A tryptophan, in company with phenylalanines, a tyrosine and several charged side chains, marks a helical site on the target, a sigma factor from Microbacteriaceae. The binder is a nanobody of 118 residues. All structures and binding outcomes here are computed; none is measured.

Target sequence: MLEGMVIDGLEIPDDGTTRVDRVGVLLGRIAEGDESAFARLYDLLSPRVFGLIVATVGDRAQSERVLQDVFLEVWRAAARFAPAGERGRPWVLAIAQRRAADAATA

Starting nanobody: QVQLVEYGGGSVQAGGYLRLSCVASGSTSLIIEMGWYRQAPGKERELVASITSFDTTNYADSVKGRFTISRDNAKNTVYLQMNSLKPEDTAVYYCAAIYLLSGRPDYWGQGTQVTVSS

The two are predicted to dock like this:
């Protein structure tokens, strides 16, 4: 068994063009109610997502409310993520972009 | 899964100052806001000050201009600088943390006594 082989960025010598969809894996676990996977996803993406929201919305307090709404939607909608046709990071960022745009025009 | 420990309570004379700290440990990733509540004998616990993980602050009207909340991300620590203390600030001060999925304080410290004498 190749116990030490980790796709997650430690050793991928032959596949520089195909990467494990770490966010997609977390979304699959989140779809099954895994709160630890949700916490890891939040930690991984929330700074990037917040920056995108602030750039669109401007107001800091409103941006924090939008950030919470984004991740609550991720929690609720993870079961609809389709890994065969989508990758996890773009899927989350699309939710963030849509909610930030909606908040900016409201 | 989250433990909160308060430090810095004690006794001071009116007009004095104290600095409280609260150290969070454990599974802290989904904590979106931390804050200080206080409870005087026979009264309900009330919000004093809070700070979000993006540094937005909120203060009770009774402490505005006198108390300052801040945080240190690297140490998972929140501070309350209390200036111009009054006897009515006498209370047990509790650190609290708000968890994303619950939307309410889920974790509380043991509390630290602050006593302000005339």
């Amino acid at each position: 068994m190749l116990e030490g082989m980790v796709i997650d960025g430690l050793e991928i010598p032959d596949d520089g063009t195909t990467r494990v969809d770490r966010v997609g894996v977390l979304l699959g676990r989140i779809a099954e109610g895994d709160e630890s996977a949700f916490a890891r996803l939040y930690d991984l993406l929330s700074p990037r997502v917040f920056g995108l929201i602030v750039a669109t919305v401007g107001d800091r307090a409103q941006s924090e409310r939008v950030l919470q709404d984004v991740f609550l939607e991720v929690w609720r909608a993870a079961a609809r993520f389709a890994p065969a046709g989508e990758r996890g990071r773009p899927w989350v960022l699309a939710i963030a972009q849509r909610r930030a745009a909606d908040a900016a025009t409201a | 899964q989250v433990q909160l420990v308060e430090y810095g309570g004690g006794s001071v004379q009116a007009g004095g100052y104290l600095r409280l700290s609260c150290v969070a440990s454990g599974s802290t990733s989904l904590i979106i806001e931390m804050g200080w509540y206080r409870q005087a004998p026979g009264k309900e616990r009330e919000l004093v000050a809070s700070i979000t993980s993006f540094d937005t602050t909120n203060y009770a009207d009774s402490v505005k201009g006198r108390f300052t909340i801040s945080r240190d991300n690297a140490k998972n620590t929140v501070y309350l600088q209390m200036n111009s203390l009054k006897p009515e600030d006498t209370a047990v001060y509790y650190c609290a943390a708000i968890y994303l999925l619950s939307g309410r304080p889920d974790y509380w410290g043991q509390g630290t006594q602050v006593t302000v004498s005339s």

Numbering runs sequentially along each chain, not by an antibody scheme. Each step makes replacements in the current lead, the best binder so far, and only predicted improvements are carried forward. CDR1, CDR2 and CDR3 are the binder's recognition loops.

## Step 1

Problem: Would Phe54Leu/Leu100Ala be a gain or a loss for binding?

Solution: A large predicted loss. In the starting binder, Phe54 of CDR2 rests against target Phe50, Glu64 and Leu67, while Leu100 of CDR3 meets target Phe38, Tyr42 and Gln68. The variant cannot be placed reliably. Both replacements remove hydrophobic surface, but their effects cannot be separated here.

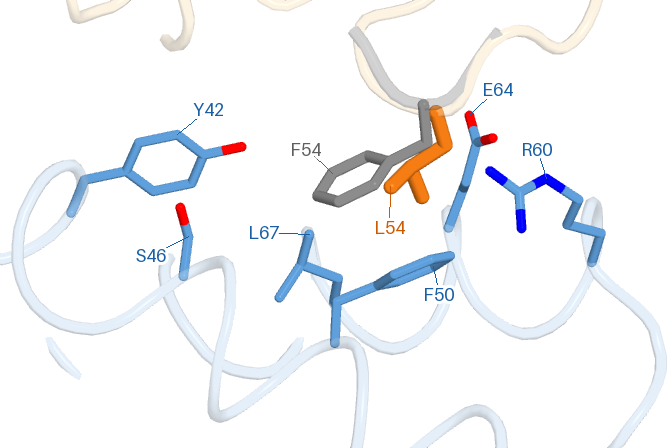
Phe54Leu overlaid on the earlier pose, with the old side chain gray, the new one orange and target residues, including Phe50, Glu64 and Leu67, blue. The close-ups each come from a single predicted structure, whose polar contacts are dashed; a bond that most other predictions lack is treated as absent in the text.

## Step 2

Problem: Weaker or stronger: the binder with Leu101Ala?

Solution: Weaker, by prediction. Leu101 of CDR3 lies against target Glu35, Phe38 and Trp75, and with alanine the binding geometry becomes uncertain. A methyl group is probably too short to reach those aromatic rings.

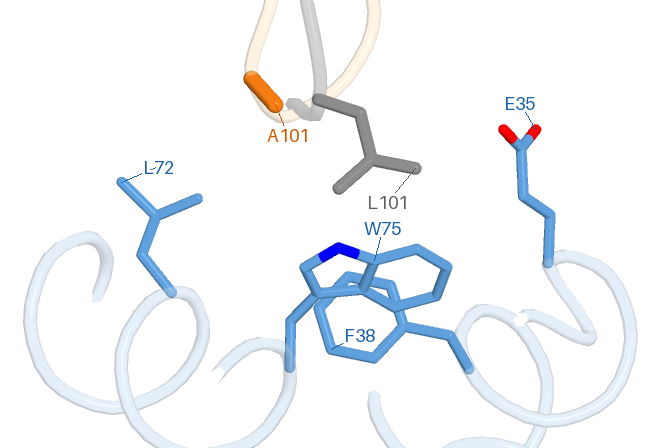
Leu101Ala overlaid on the earlier pose, near target Glu35, Phe38 and Trp75.

## Step 3

Problem: How would you characterise the impact of Phe54Asp on the bound state?

Solution: The modelled bound state is greatly destabilised, and no dependable pose remains. Aspartate removes the ring that met target Phe50 and Leu67, and would bring a negative charge near target Glu64. Lost packing and repulsion may both contribute.

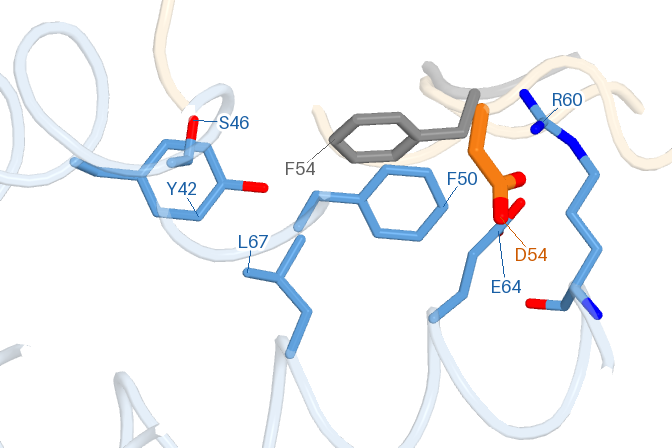
Phe54Asp overlaid on the earlier pose, near target Phe50, Arg60 and Glu64.

## Step 4

Problem: Explain what Phe54Trp does to binding.

Solution: It enhances predicted binding, and the variant becomes the current lead. Tryptophan keeps the contacts with target Phe50, Glu64 and Leu67, along with the backbone hydrogen bond to target Arg60, and extends to target Ser46 and Pro47. Its larger ring system seems to cover this patch more fully. In CDR3, binder Tyr99 gains a hydrogen bond to target Glu35, and binder Leu100 reaches target Leu72.

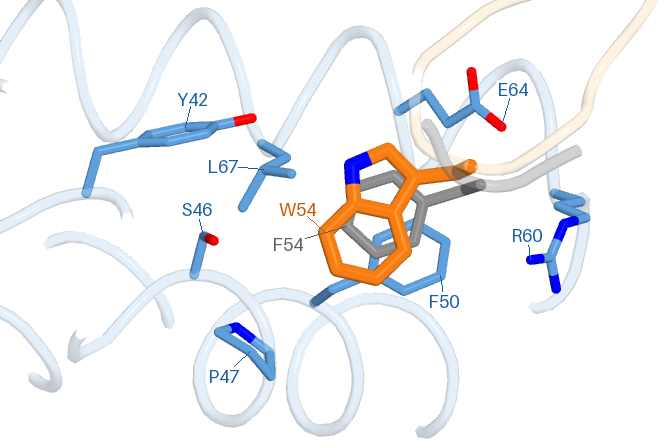
Phe54Trp among target Ser46, Pro47, Phe50, Glu64 and Leu67.

## Step 5

Problem: Would Met34Val make the nanobody bind any differently from the current lead?

Solution: Yes, it is predicted to bind more strongly, so valine is kept. Neither side chain at this CDR1 position touches the target consistently, and the contacts do not explain the gain. An effect on the nanobody's internal packing is possible.

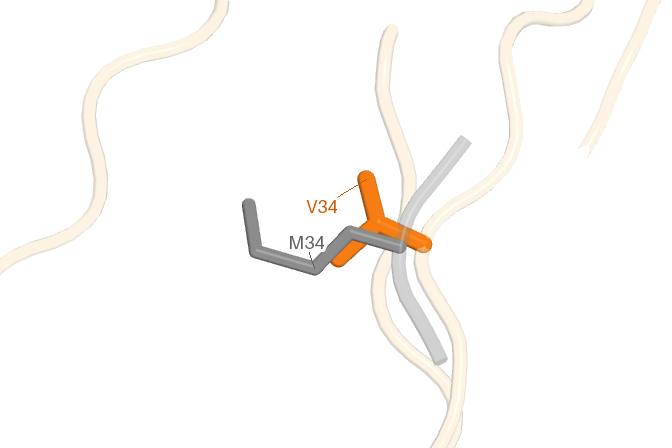
Met34Val, with no target residue close enough to draw.

## Step 6

Problem: Is the binder worse than the current lead after Leu101Gln?

Solution: Yes, it is expected to bind far worse. Leucine's fit against target Glu35, Phe38 and Trp75 gives way to an uncertain placement. Glutamine is similar in size, but burying its polar amide beside aromatic rings probably costs hydrogen bonds to water without replacing them.

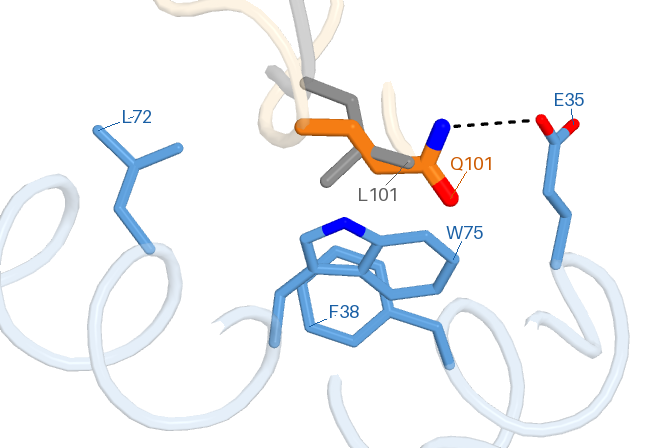
Leu101Gln beside target Glu35, Phe38 and Trp75.

## Step 7

Problem: Would Ser53Arg be a gain or a loss for binding?

Solution: Neither, as computed, and serine stays. This CDR2 serine only grazes target Tyr42, whereas arginine lies against that ring and forms a salt bridge with target Asp43. The cost of desolvating and ordering a long charged side chain may cancel the benefit.

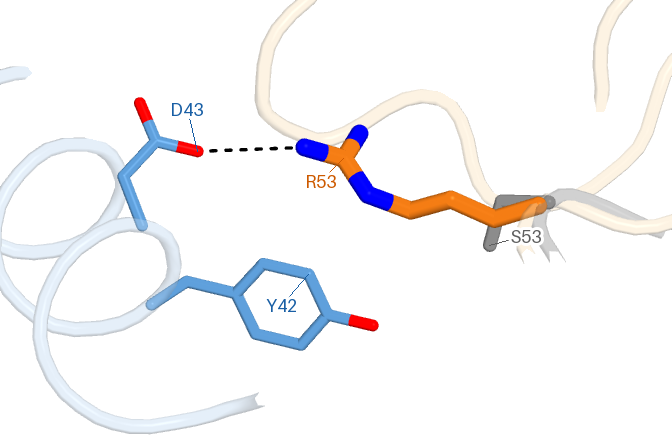
Ser53Arg beside target Tyr42 and Asp43.

## Step 8

Problem: Weaker or stronger: the binder with Leu100Ala alone?

Solution: Much weaker, in the prediction. Leucine nestles among target Phe38, Tyr42, Gln68 and Leu72, while the alanine variant finds no convincing pose. With this replacement now isolated, the likely cause is hydrophobic surface left uncovered.

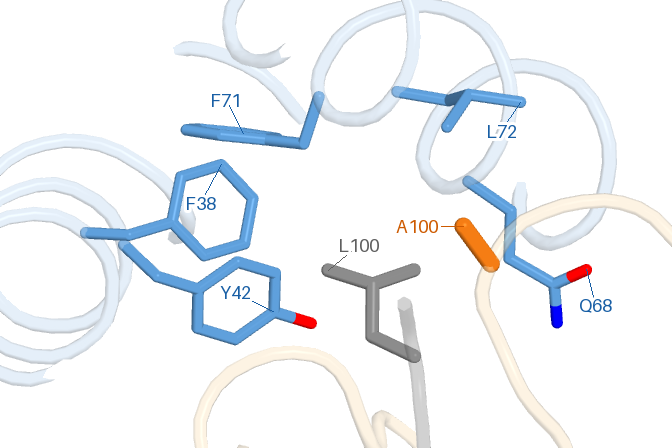
Leu100Ala among target Phe38, Tyr42, Gln68 and Leu72.

## Step 9

Problem: How would you characterise the impact of Ser29Ala/Ser53Tyr on the bound state?

Solution: The computed bound state is strongly destabilised. In the current lead, Ser29 of CDR1 hydrogen-bonds to target Asp43. Alanine lacks the hydroxyl and merely brushes target Ala39, Tyr42 and Asp43. Binder position 53 trades a faint contact with target Tyr42 for one with Ser46, and binder Leu100 loses target Leu72. The missing hydrogen bond is a plausible cause, but so is tyrosine's bulk.

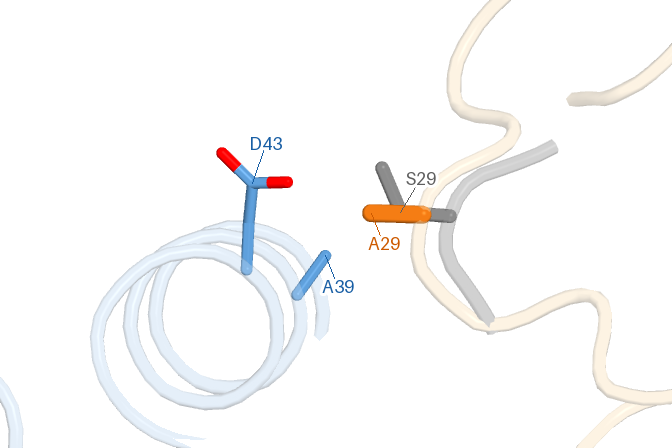
Ser29Ala beside target Ala39 and Asp43.

## Step 10

Problem: Explain what Leu30Trp does to binding.

Solution: It severely impairs predicted binding. Leu30 of CDR1 sits against target Phe38, Ala39 and Tyr42, and with tryptophan no trustworthy arrangement emerges. This stretch of helix may leave too little room for a broad, rigid ring.

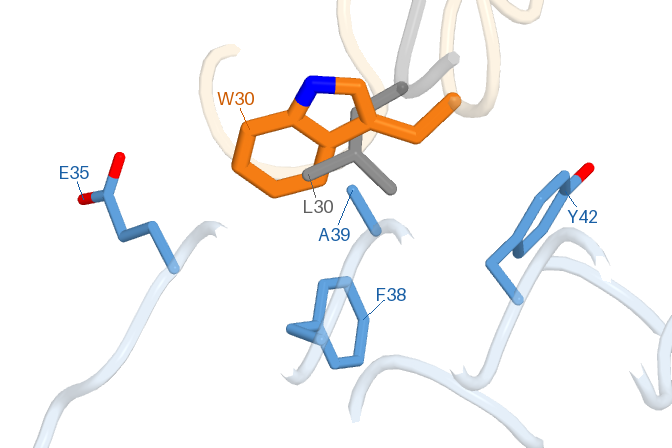
Leu30Trp near target Phe38, Ala39 and Tyr42.

## Step 11

Problem: Would Ser29Tyr/Thr56Ser make the nanobody bind any differently from the current lead?

Solution: Yes, far more weakly by prediction, with no well-defined pose. In the lead, binder Ser29 hydrogen-bonds to target Asp43, and Thr56 of CDR2 to target Glu64. Tyrosine moves the first hydroxyl far outward, whereas serine retains the second. That makes tyrosine the likelier cause, though neither replacement is isolated.

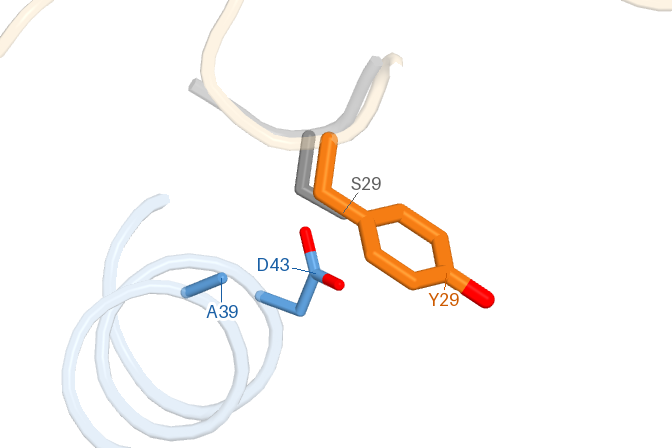
Ser29Tyr overlaid on the earlier pose, near target Ala39 and Asp43.

## Step 12

Problem: Is the binder worse than the current lead after Ser29Asn/Leu100Trp?

Solution: Yes, its modelled binding is far worse, and its position on the target is unresolved. Asparagine may spoil the geometry of serine's bond to target Asp43, or tryptophan may crowd leucine's place among target Phe38, Tyr42, Gln68 and Leu72.

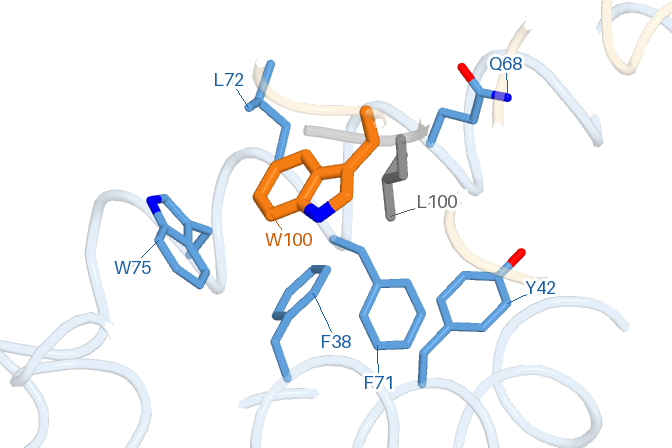
Leu100Trp among target Phe38, Tyr42, Phe71 and Trp75.

## Step 13

Problem: Would Leu100Met be a gain or a loss for binding?

Solution: A predicted loss. Methionine still meets target Phe38, Tyr42 and Gln68, but exchanges target Leu72 for Phe71. Hydrophobicity alone appears insufficient: branched leucine may fit more snugly and give up less flexibility on binding.

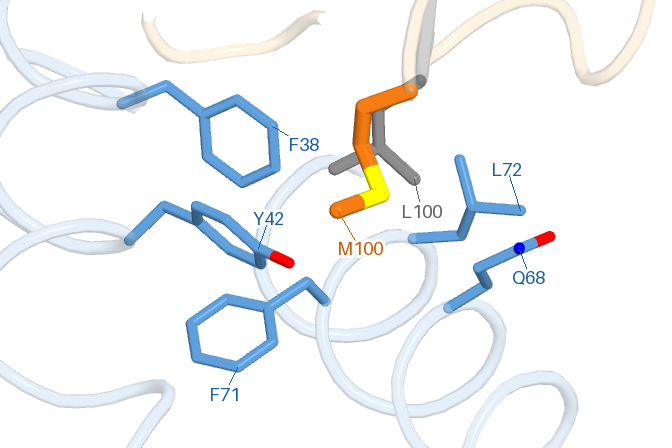
Leu100Met among target Phe38, Tyr42, Gln68, Phe71 and Leu72.

## Step 14

Problem: Weaker or stronger: the binder with Ser29Asp/Ile32Gln?

Solution: Far weaker, as computed, and without a reliable placement. Aspartate would set a negative charge against target Asp43, serine's hydrogen-bond partner. Also in CDR1, glutamine replaces an isoleucine that leans on target Gln68. Repulsion, lost nonpolar contact or both could be responsible.

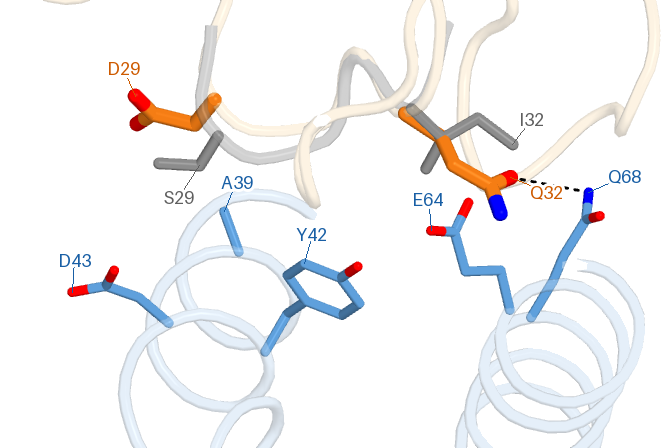
Ser29Asp/Ile32Gln near target Tyr42, Asp43 and Gln68.

## Step 15

Problem: How would you characterise the impact of Ser29Tyr/Leu100Trp on the bound state?

Solution: The predicted bound state is heavily destabilised, and its geometry is unclear. Large rings replace both the serine bonded to target Asp43 and the leucine beside target Phe38 and Tyr42. Each also appears in an earlier losing pair, which suggests crowding without showing that either is harmful alone.

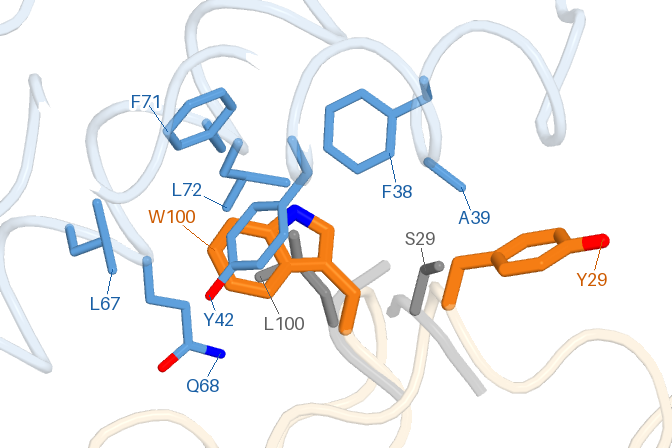
Ser29Tyr/Leu100Trp near target Phe38, Ala39, Tyr42 and Gln68.

## Step 16

Problem: Explain what Thr52Ser does to binding.

Solution: It enhances modelled binding and joins the current lead. This CDR2 threonine both presses against target Glu64 and hydrogen-bonds to it. Serine keeps only the bond, and binder Leu100 loses touch with target Leu72. These losses do not explain the gain, though removing a methyl group may let the hydroxyl sit more comfortably.

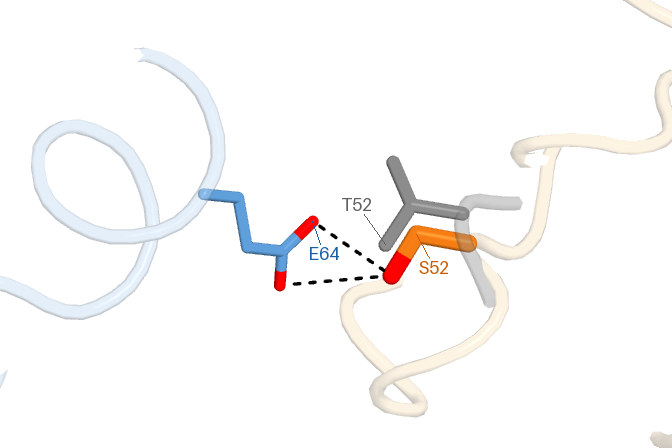
Thr52Ser beside target Glu64.

## Step 17

Problem: Would Glu33Ala/Ile98Thr make the nanobody bind any differently from the current lead?

Solution: Yes, more strongly by prediction, and both replacements are kept. Neither position 33 in CDR1 nor 98 in CDR3 makes lasting contact with the target, before or after. However, the backbone of binder Leu100 gains a hydrogen bond to target Gln68. This suggests an adjustment of the loop, which cannot be credited to either replacement alone.

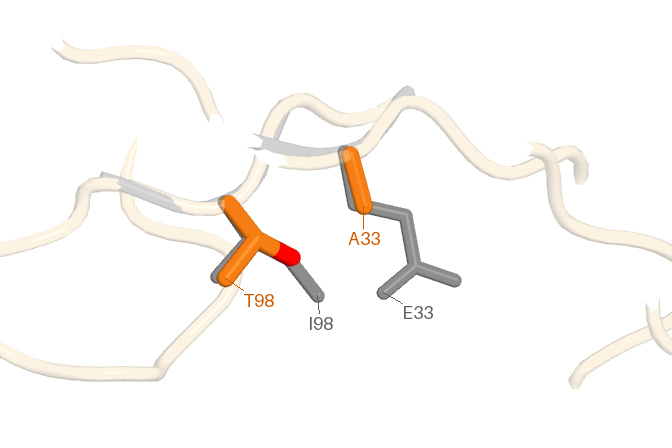
Glu33Ala/Ile98Thr, with no target residue near enough to show.

## Step 18

Problem: Is the binder worse than the current lead after Ser29Thr/Leu101Arg?

Solution: Yes, it is predicted to bind far worse, with no credible pose. Although arginine could in principle pair with target Glu35, it puts a charge where leucine covers target Phe38 and Trp75. Threonine adds a methyl beside the hydroxyl that bonds to target Asp43, and may share the responsibility.

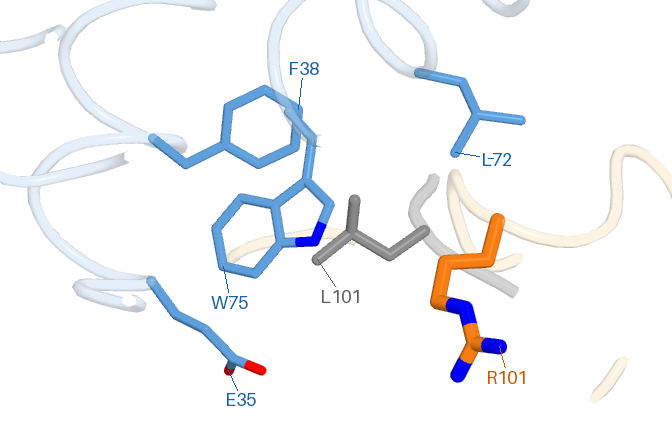
Leu101Arg beside target Glu35, Phe38 and Trp75.

## Step 19

Problem: Would Leu101Phe be a gain or a loss for binding?

Solution: A large computed loss. Phenylalanine keeps target Phe38 but leaves target Glu35 and Trp75 for Phe71 and Leu72. The hydrogen bonds from binder Tyr99 to target Glu35 and from the binder's Leu100 backbone to target Gln68 also disappear. The ring apparently finds room at the expense of its CDR3 neighbours.

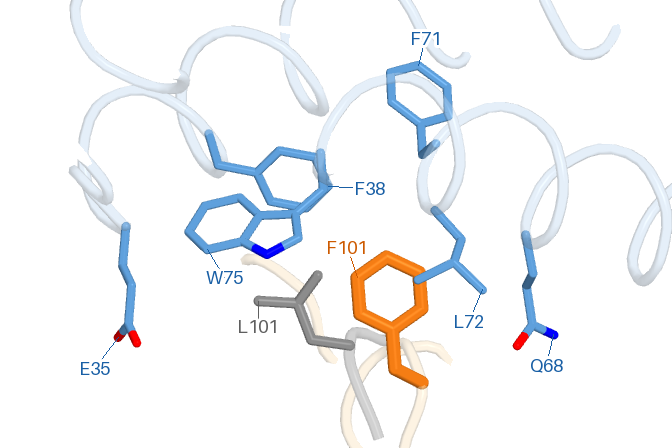
Leu101Phe among target Phe38, Phe71, Leu72 and Trp75.

## What the target wants

The best design overall carries Glu33Ala/Met34Val/Thr52Ser/Phe54Trp/Ile98Thr. It is predicted to bind far better than the starting nanobody, and its interface is modelled with confidence.

Final sequence: QVQLVEYGGGSVQAGGYLRLSCVASGSTSLIIAVGWYRQAPGKERELVASISSWDTTNYADSVKGRFTISRDNAKNTVYLQMNSLKPEDTAVYYCAATYLLSGRPDYWGQGTQVTVSS

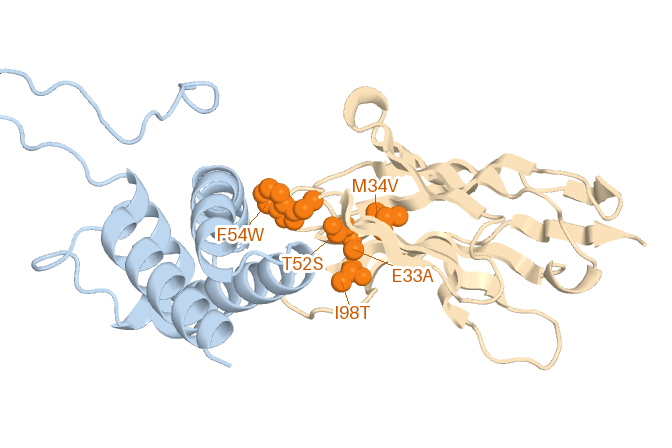
The final complex, with the target pale blue, the binder pale orange and side chains that differ from the start as orange spheres.

The predictions favor leucines at binder positions 30, 100 and 101, gathered around target Phe38 and reaching target Tyr42 and Trp75. Both shape and hydrophobicity seem to matter. Avoid tryptophan at 30, alanine or methionine at 100, and alanine, glutamine or phenylalanine at 101. Extra bulk pays at binder position 54, where tryptophan beside target Phe50 outperforms phenylalanine, and aspartate fares very poorly.

Around these contacts, the predictions favor hydroxyls facing the target's acidic groups: binder Ser29 with target Asp43, binder Ser52 and Thr56 with target Glu64, and binder Tyr99 with target Glu35. Keeping Ser29, Thr56 and the Ile32 that meets target Gln68 is prudent, although these binder residues are only ever replaced in pairs.

An added salt bridge from binder position 53 brings no predicted benefit. Away from direct contact, the predictions favor valine at binder position 34, and alanine at 33 together with threonine at 98, perhaps because they help position the loops that meet the target.